# Fitting a helical minibinder to an ArsR family regulator

Our target is a DNA-binding transcriptional regulator of the ArsR family, from Pseudomonadota, and our binder is a 70-residue miniprotein. Every structure and binding outcome here is computed, and nothing has been measured.

Target sequence: MTLENASRSLAALGNPVRLSIFRLLVQAGTAGLNVGDIQRHMEIPASTLSHHLSNLAQAGLVQQTRQGREIICTAEFKRMRDTVDFLTAECCQGVALRDKAS

Starting binder: SEELEEEMREVQALLQFYRDRINALLDQIEEDPDNPEIKEKFLDALDAFLELMAMLIEIAAAIEEEEEQQ

The binder lays two helices against a mostly helical surface. Its first helix runs along the target's Arg81, Val84, Asp85, Thr88 and Cys92. Its second covers hydrophobic target residues, including Phe22, Val26, Phe77, Met80 and Leu87, and forms salt bridges with the target's Arg23.

All mutations are in the binder. Each variant is built on, and compared with, the best design so far, which we call the parent.

## 1. p.Asn23Ser+p.Lys39Leu

Asn23, in the first helix, hydrogen-bonds to the target's Asp85. Lys39, in the second, rests on the target's Val26 and Gln27 and bonds to the latter's backbone. Does this pair of mutations improve binding, or is it a liability?

It improves predicted binding, and this variant becomes the parent. Ser23 hydrogen-bonds to the target's Arg81, Leu39 keeps the Val26 contact, and the binder's Asp34 now engages target Thr30. Leucine plausibly suits a hydrophobic neighbor, but we cannot divide the credit.

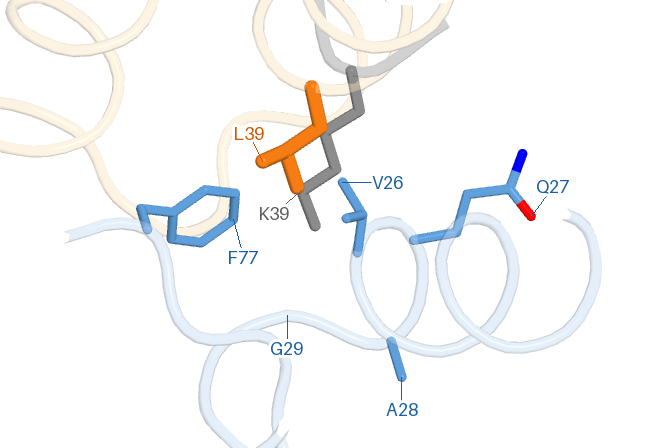
Position 39 with p.Lys39Leu near target Val26, Gln27 and Phe77, showing the old side chain in gray, the new in orange and target residues in blue. Here and below, any dashes link polar atoms that lie close in one sampled model; the text counts only contacts that most of the models share.

## 2. p.Leu15Val+p.Asp27Glu+p.Asp34Trp

In the first helix, Leu15 grazes the target's Thr88 and Cys91, and Asp27 forms a salt bridge with its Arg81. Asp34, in the connecting loop, hydrogen-bonds to target Thr30. Should we worry that these mutations might wreck binding?

Yes, binding is predicted to worsen greatly, so the parent stays. Val15 sits closer against the target, but Glu27 hardly reaches Arg81, and Trp34 trades the Thr30 bonds for contact with target Ala28. Losing two polar anchors is the likely cost.

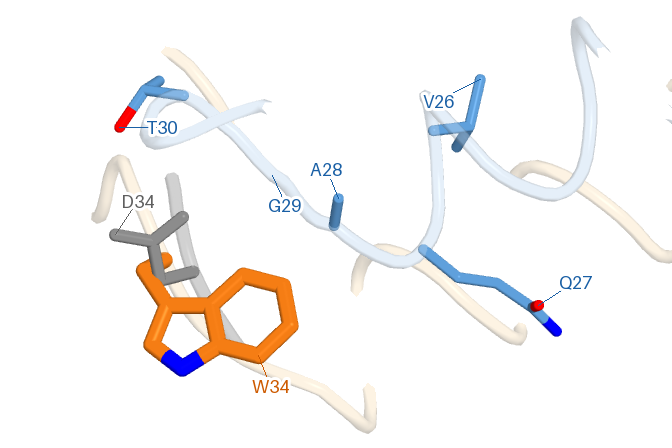
The p.Asp34Trp mutation beside target residues Val26 through Thr30.

## 3. p.Glu5Arg+p.Leu15Ile

Glu5, early in the first helix, has no lasting contact with the target, and Leu15 only brushes it. Should this be considered a gain-of-binding variant?

No, the prediction is neutral, and neither mutation is kept. Arg5 also stays clear. Ile15 nestles against the target's Thr88, Cys91 and Cys92, while the binder's Phe49 loses Thr88, so one contact may simply replace another.

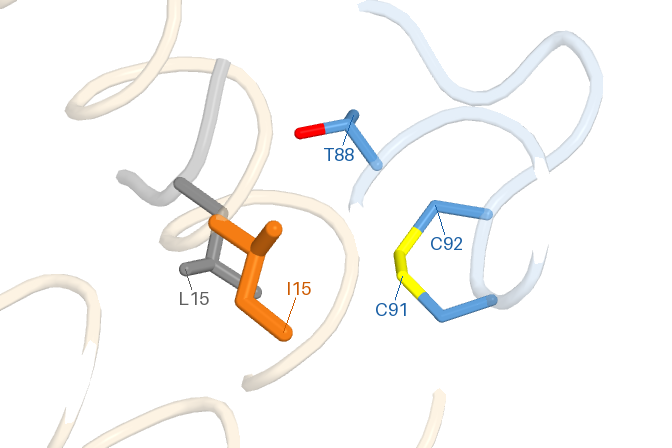
The p.Leu15Ile mutation with target Thr88, Cys91 and Cys92.

## 4. p.Leu15Ile+p.Met55Arg

The lightly touching Leu15 changes again, now with Met55, a second-helix residue without steady target contacts. Is this an improvement or a liability?

Neither; predicted binding is about the same, and we keep the parent. Ile15 repeats its exchange with Phe49, and Arg55 finds no partner. A charge away from the interface appears to matter little.

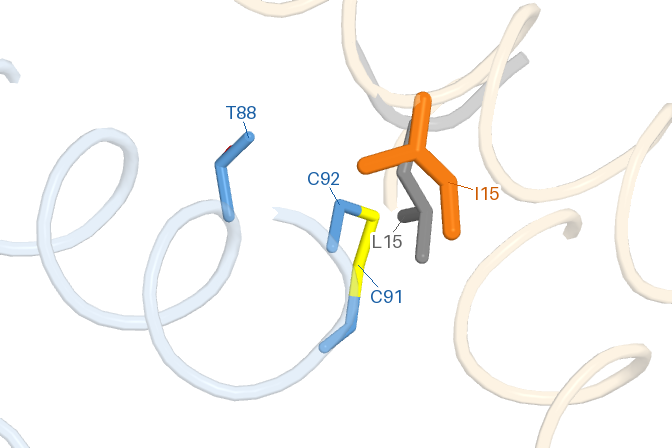
Target Thr88, Cys91 and Cys92 around p.Leu15Ile.

## 5. p.Leu15Arg+p.Leu26Phe+p.Leu50Trp

Besides Leu15 at the edge, we change Leu26 in the first helix, which lies against the target's Phe77, Met80 and Arg81, and Leu50 in the second, which meets its Leu13. Is there reason to fear for binding?

Yes, the predicted loss is large, and the variant is dropped. Phe26 keeps the same neighbors, Trp50 adds target Leu10, and Arg15 just skims target Leu87. However, the binder shifts, and its Gln12 and Gln16 let go of the target's Cys91 and Cys92 region. The larger side chains may not fit the original arrangement.

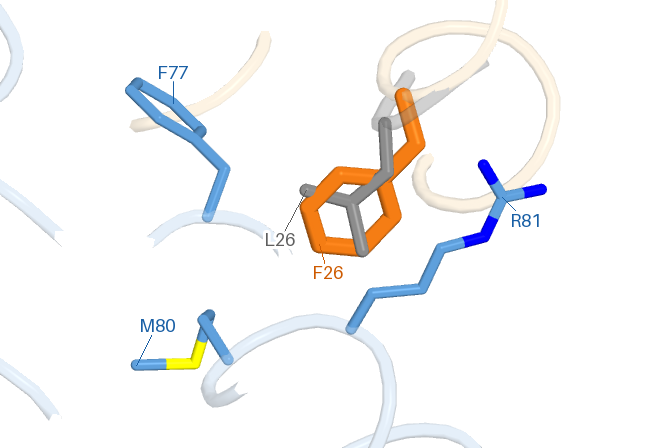
The p.Leu26Phe mutation among target Phe77, Met80 and Arg81.

## 6. p.Gln16Val+p.Leu43Ala+p.Phe49Trp

Gln16, in the first helix, touches the target's Cys92. In the second, Leu43 covers target Arg23, Val26 and Gln27, while Phe49 meets target Val84, Leu87 and Thr88. Should we expect a gain of binding?

Yes, a large gain is predicted, and all three mutations enter the parent. Trp49 keeps Val84 and Leu87, reaches target Leu10 and hydrogen-bonds to Thr88, which phenylalanine's ring cannot do. Ala43 makes a backbone hydrogen bond with Arg23, and the binder's Asp44 gains a salt bridge to it. Val16 makes little contact. Tryptophan may fill its site better while alanine allows a closer approach, though neither is tested alone.

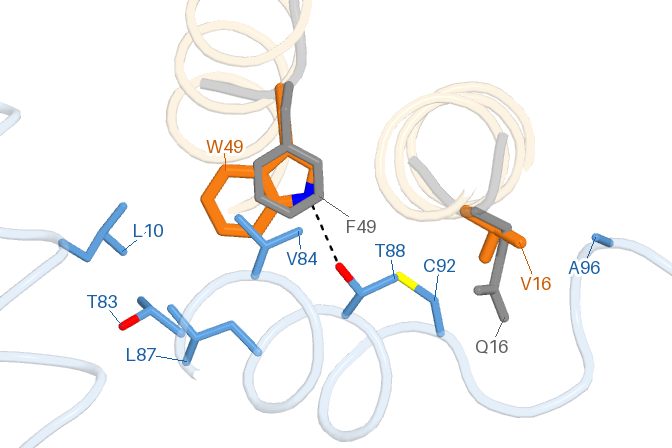
The p.Phe49Trp and p.Gln16Val mutations with target Leu10, Val84, Leu87, Thr88 and Cys92.

## 7. p.Leu39Tyr+p.Ala43Val

Leu39 now lies between the target's Val26 and Phe77, and Ala43 sits against its Arg23. Do these larger side chains help or hinder?

They hinder predicted binding, so both are discarded. Tyr39 adds target Gly29 and Val43 adds target Val26, but the backbone bond to Arg23 disappears, as does the hold of binder Asp34 on target Thr30. The extra bulk probably keeps these polar partners apart.

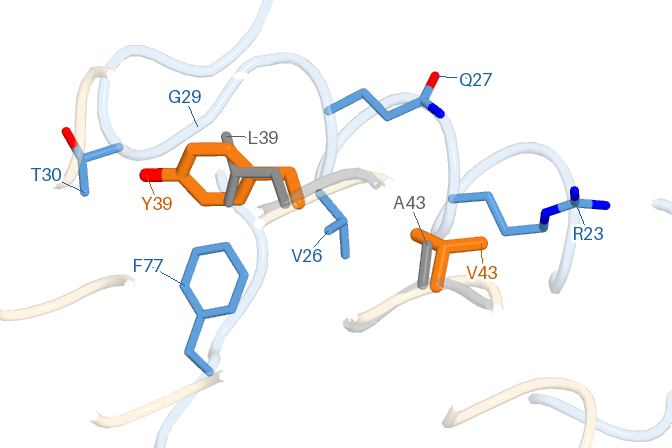
The p.Leu39Tyr and p.Ala43Val mutations near target Arg23, Val26, Thr30 and Phe77.

## 8. p.Leu15Ala+p.Leu46Met+p.Asp47Asn

Leu15 now touches the target's Cys92. In the second helix, Leu46 rests on target Phe22 and Met80, and Asp47 pairs with target Arg23. Should this combination worry us?

No, it seems to leave predicted binding alone, and the parent stands. Ala15 largely withdraws, Met46 keeps both hydrophobic partners, and Asn47 hydrogen-bonds to Arg23. With binder Asp44 still pairing with that arginine, a second negative charge may be dispensable.

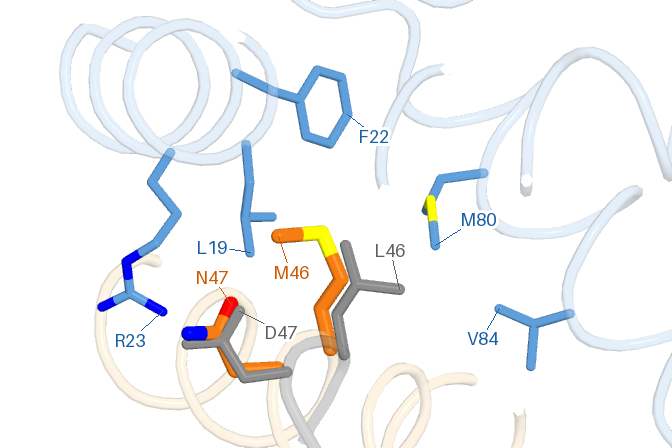
The p.Leu46Met and p.Asp47Asn mutations with target Phe22, Arg23 and Met80.

## 9. p.Arg19His+p.Leu26Phe+p.Phe42Tyr

Arg19 stretches from the first helix over the target's Val84, Asp85 and Thr88. Leu26 meets target Phe77 and Arg81, and Phe42, in the second helix, meets target Val26, Phe77 and Met80. Is this a gain-of-binding variant?

No, it is predicted to lose binding and is set aside. His19 gains a hydrogen bond to Asp85 and Phe26 reaches target Lys78, but Tyr42 loses Met80, and binder Ser23 loses its bond to Arg81. A hydroxyl may be unwelcome in the hydrophobic site around position 42, although the other mutations could contribute.

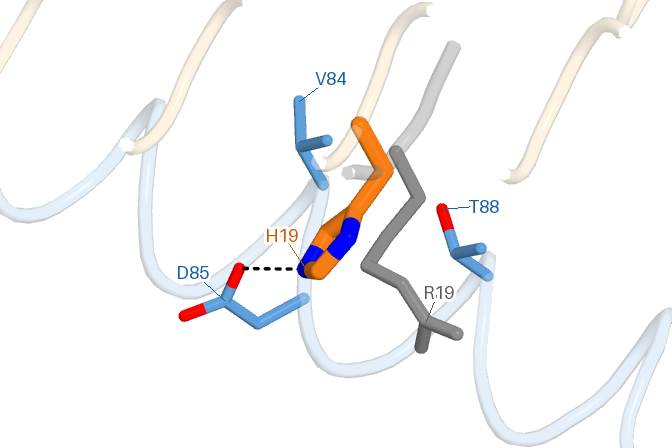
The p.Arg19His mutation over target Val84, Asp85 and Thr88.

## 10. p.Phe42Lys+p.Asp47Glu

Phe42 occupies the target's Val26, Phe77 and Met80 patch, and Asp47 has its salt bridge to target Arg23. Improvement or liability?

A severe liability in the prediction, so the parent remains. The binder has no reliable placement, leaving no new contacts to read. Putting lysine's charge among hydrophobic residues is a likelier cause than lengthening an acid.

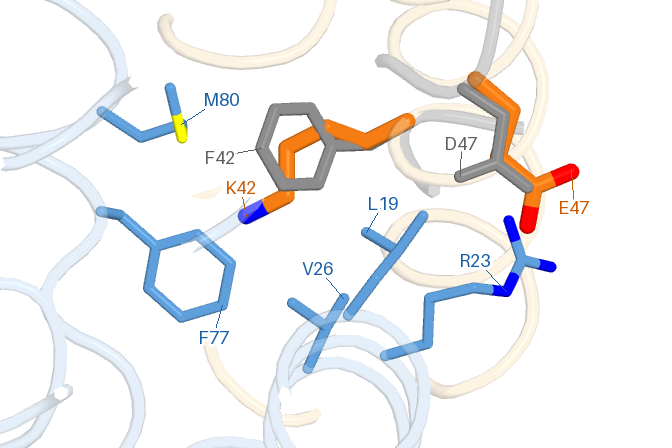
The p.Phe42Lys and p.Asp47Glu mutations laid onto the parent's pose, near target Arg23, Val26, Phe77 and Met80.

## 11. p.Gln12Ile+p.Glu40Thr

Gln12, in the first helix, hydrogen-bonds to the backbone of target Cys91 and touches target Cys92 and Val95. Glu40, in the second, has no steady partner in this parent. Might these mutations wreck binding?

No, computed binding hardly moves, and they are not carried forward. Ile12 replaces the hydrogen bond with nonpolar contact, Thr40 bonds to target Gln27, and the binder's Glu5 and Arg9 pair with target Arg98 and Asp99. Such peripheral salt bridges, probably exposed to water, may be worth little.

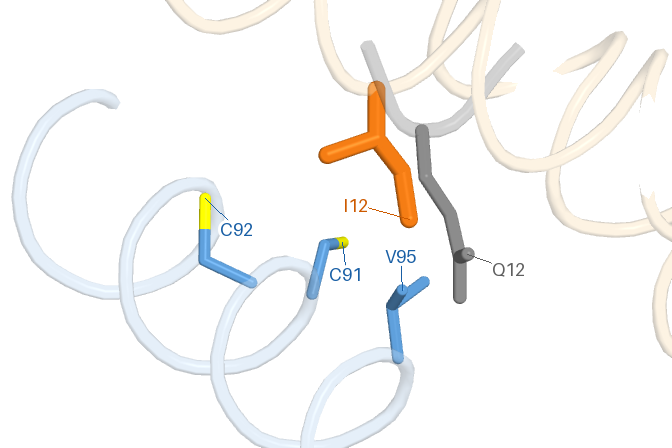
The p.Gln12Ile mutation beside target Cys91, Cys92 and Val95.

## 12. p.Asp27Arg+p.Trp49Tyr+p.Leu50Val

Asp27 pairs with the target's Arg81. Trp49 spans target Leu10, Val84, Leu87 and Thr88, and Leu50 meets target Leu13 and Leu19. Does this variant gain binding?

No, it loses a great deal in the prediction and is rejected. Arg27 puts a positive charge beside Arg81, Tyr49 retains only Leu87, and Val50 only Leu19. Repulsion and thinner hydrophobic packing could both be responsible.

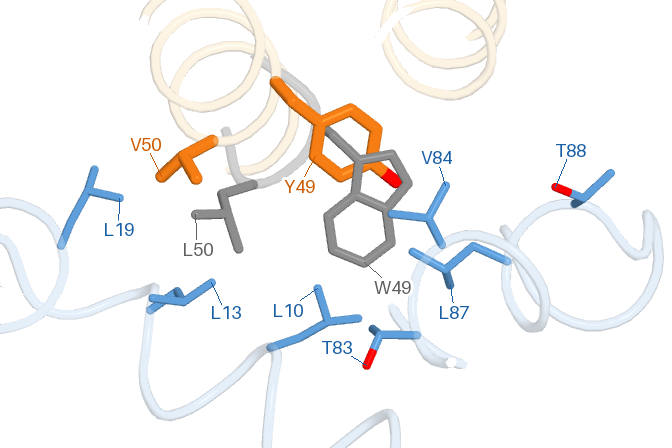
The p.Trp49Tyr and p.Leu50Val mutations among target Leu10, Leu13, Leu19, Val84, Leu87 and Thr88.

## 13. p.Val16Glu+p.Asp27Ser+p.Glu30Arg

Val16 grazes the target's Thr88 and Cys92, while Asp27 and Glu30, late in the first helix, both form salt bridges with its Arg81. Will these mutations improve binding or harm it?

They harm predicted binding badly, and we keep the parent. No dependable complex emerges. Arg81 would lose both acidic partners and face another arginine, a plausible cause, though Glu16 cannot be cleared.

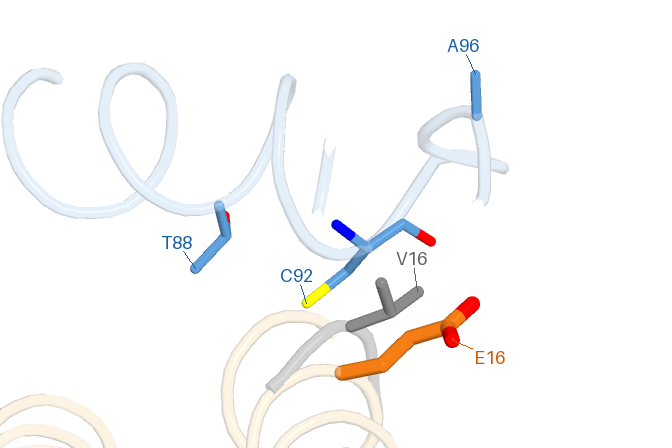
The p.Val16Glu mutation near target Thr88, Cys92 and Ala96.

## 14. p.Gln12Val+p.Phe42His+p.Leu46Tyr

Gln12 holds the backbone of target Cys91, while Phe42 and Leu46 together cover the target's Phe22, Val26, Phe77 and Met80. Should we be concerned?

Yes, binding is predicted to fall steeply, with no trustworthy pose, and the variant is dropped. Since position 12 accepts isoleucine, suspicion falls mainly on the two polar rings entering a hydrophobic patch.

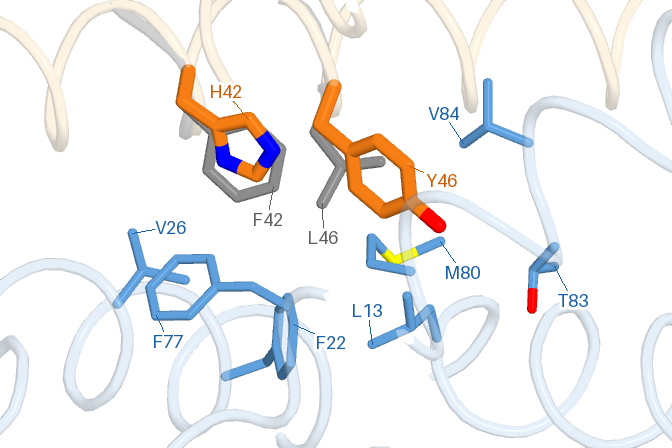
The p.Leu46Tyr and p.Phe42His mutations laid onto the parent's pose, with target Phe22, Val26, Phe77 and Met80.

## 15. p.Glu7Ala+p.Leu15Ile

Glu7, in the first helix, makes no consistent target contact, and Leu15 touches target Cys92. Should this count as a gain-of-binding variant?

No, predicted binding is neutral, and the parent is unchanged. Ala7 remains clear of the target, and Ile15 adds target Thr88 and Cys91. Once again, extra contact at position 15 brings no apparent benefit.

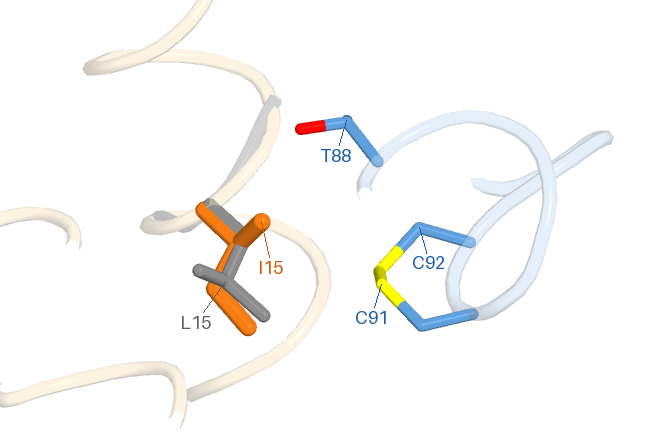
The p.Leu15Ile mutation against target Thr88, Cys91 and Cys92.

## 16. p.Leu15Thr+p.Asp27Gln+p.Met53Ile

Leu15 rests on the target's Cys92, Asp27 pairs with its Arg81, and Met53, in the second helix, brushes its Leu10 and Leu87. Is this an improvement or a liability?

It is a major predicted liability and is not kept. Without a credible pose, contacts cannot explain the result. Losing the Asp27 salt bridge is a reasonable suspect, since every variant that replaces this residue fares much worse, but each carries other mutations too.

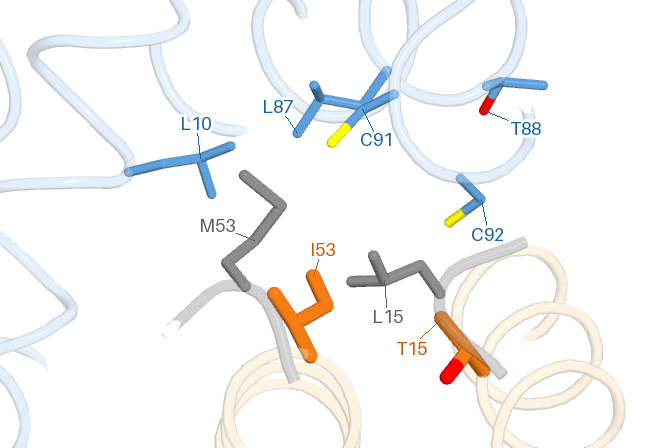
The p.Met53Ile and p.Leu15Thr mutations with target Leu10, Leu87, Thr88, Cys91 and Cys92.

## What does this target want?

The best design is variant 6, carrying p.Gln16Val+p.Asn23Ser+p.Lys39Leu+p.Leu43Ala+p.Phe49Trp. Its interface is modelled with confidence, and it is predicted to bind far better than the starting design.

Final binder: SEELEEEMREVQALLVFYRDRISALLDQIEEDPDNPEILEKFADALDAWLELMAMLIEIAAAIEEEEEQQ

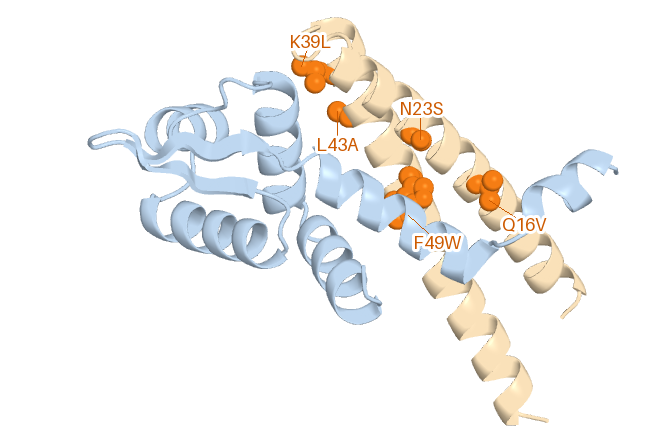
The whole final complex, with the target in pale blue, the binder in pale orange and side chains that differ from the start as orange spheres.

The predictions favor a hydrophobic center with polar anchors around it, though combined mutations make each assignment an inference. Binder Leu26, Leu39, Phe42 and leucine or methionine at 46 cover the target's Val26, Phe77, Met80 and Phe22. Trp49 spans the target's Leu10, Val84 and Leu87 and bonds to its Thr88, with Leu50 alongside.

Around that center, the predictions favor Asp27 and Glu30 facing target Arg81, Asp34 on target Thr30, and a small residue at 43 with Asp44 and aspartate or asparagine at 47 facing target Arg23. Binder positions 12 and 15 accept some substitutions without gain.

They disfavor polar or charged side chains at 42, extra bulk at 26, 39 and 43, smaller residues at 49 and 50, and replacing Asp27 or putting positive charge beside the target's Arg81.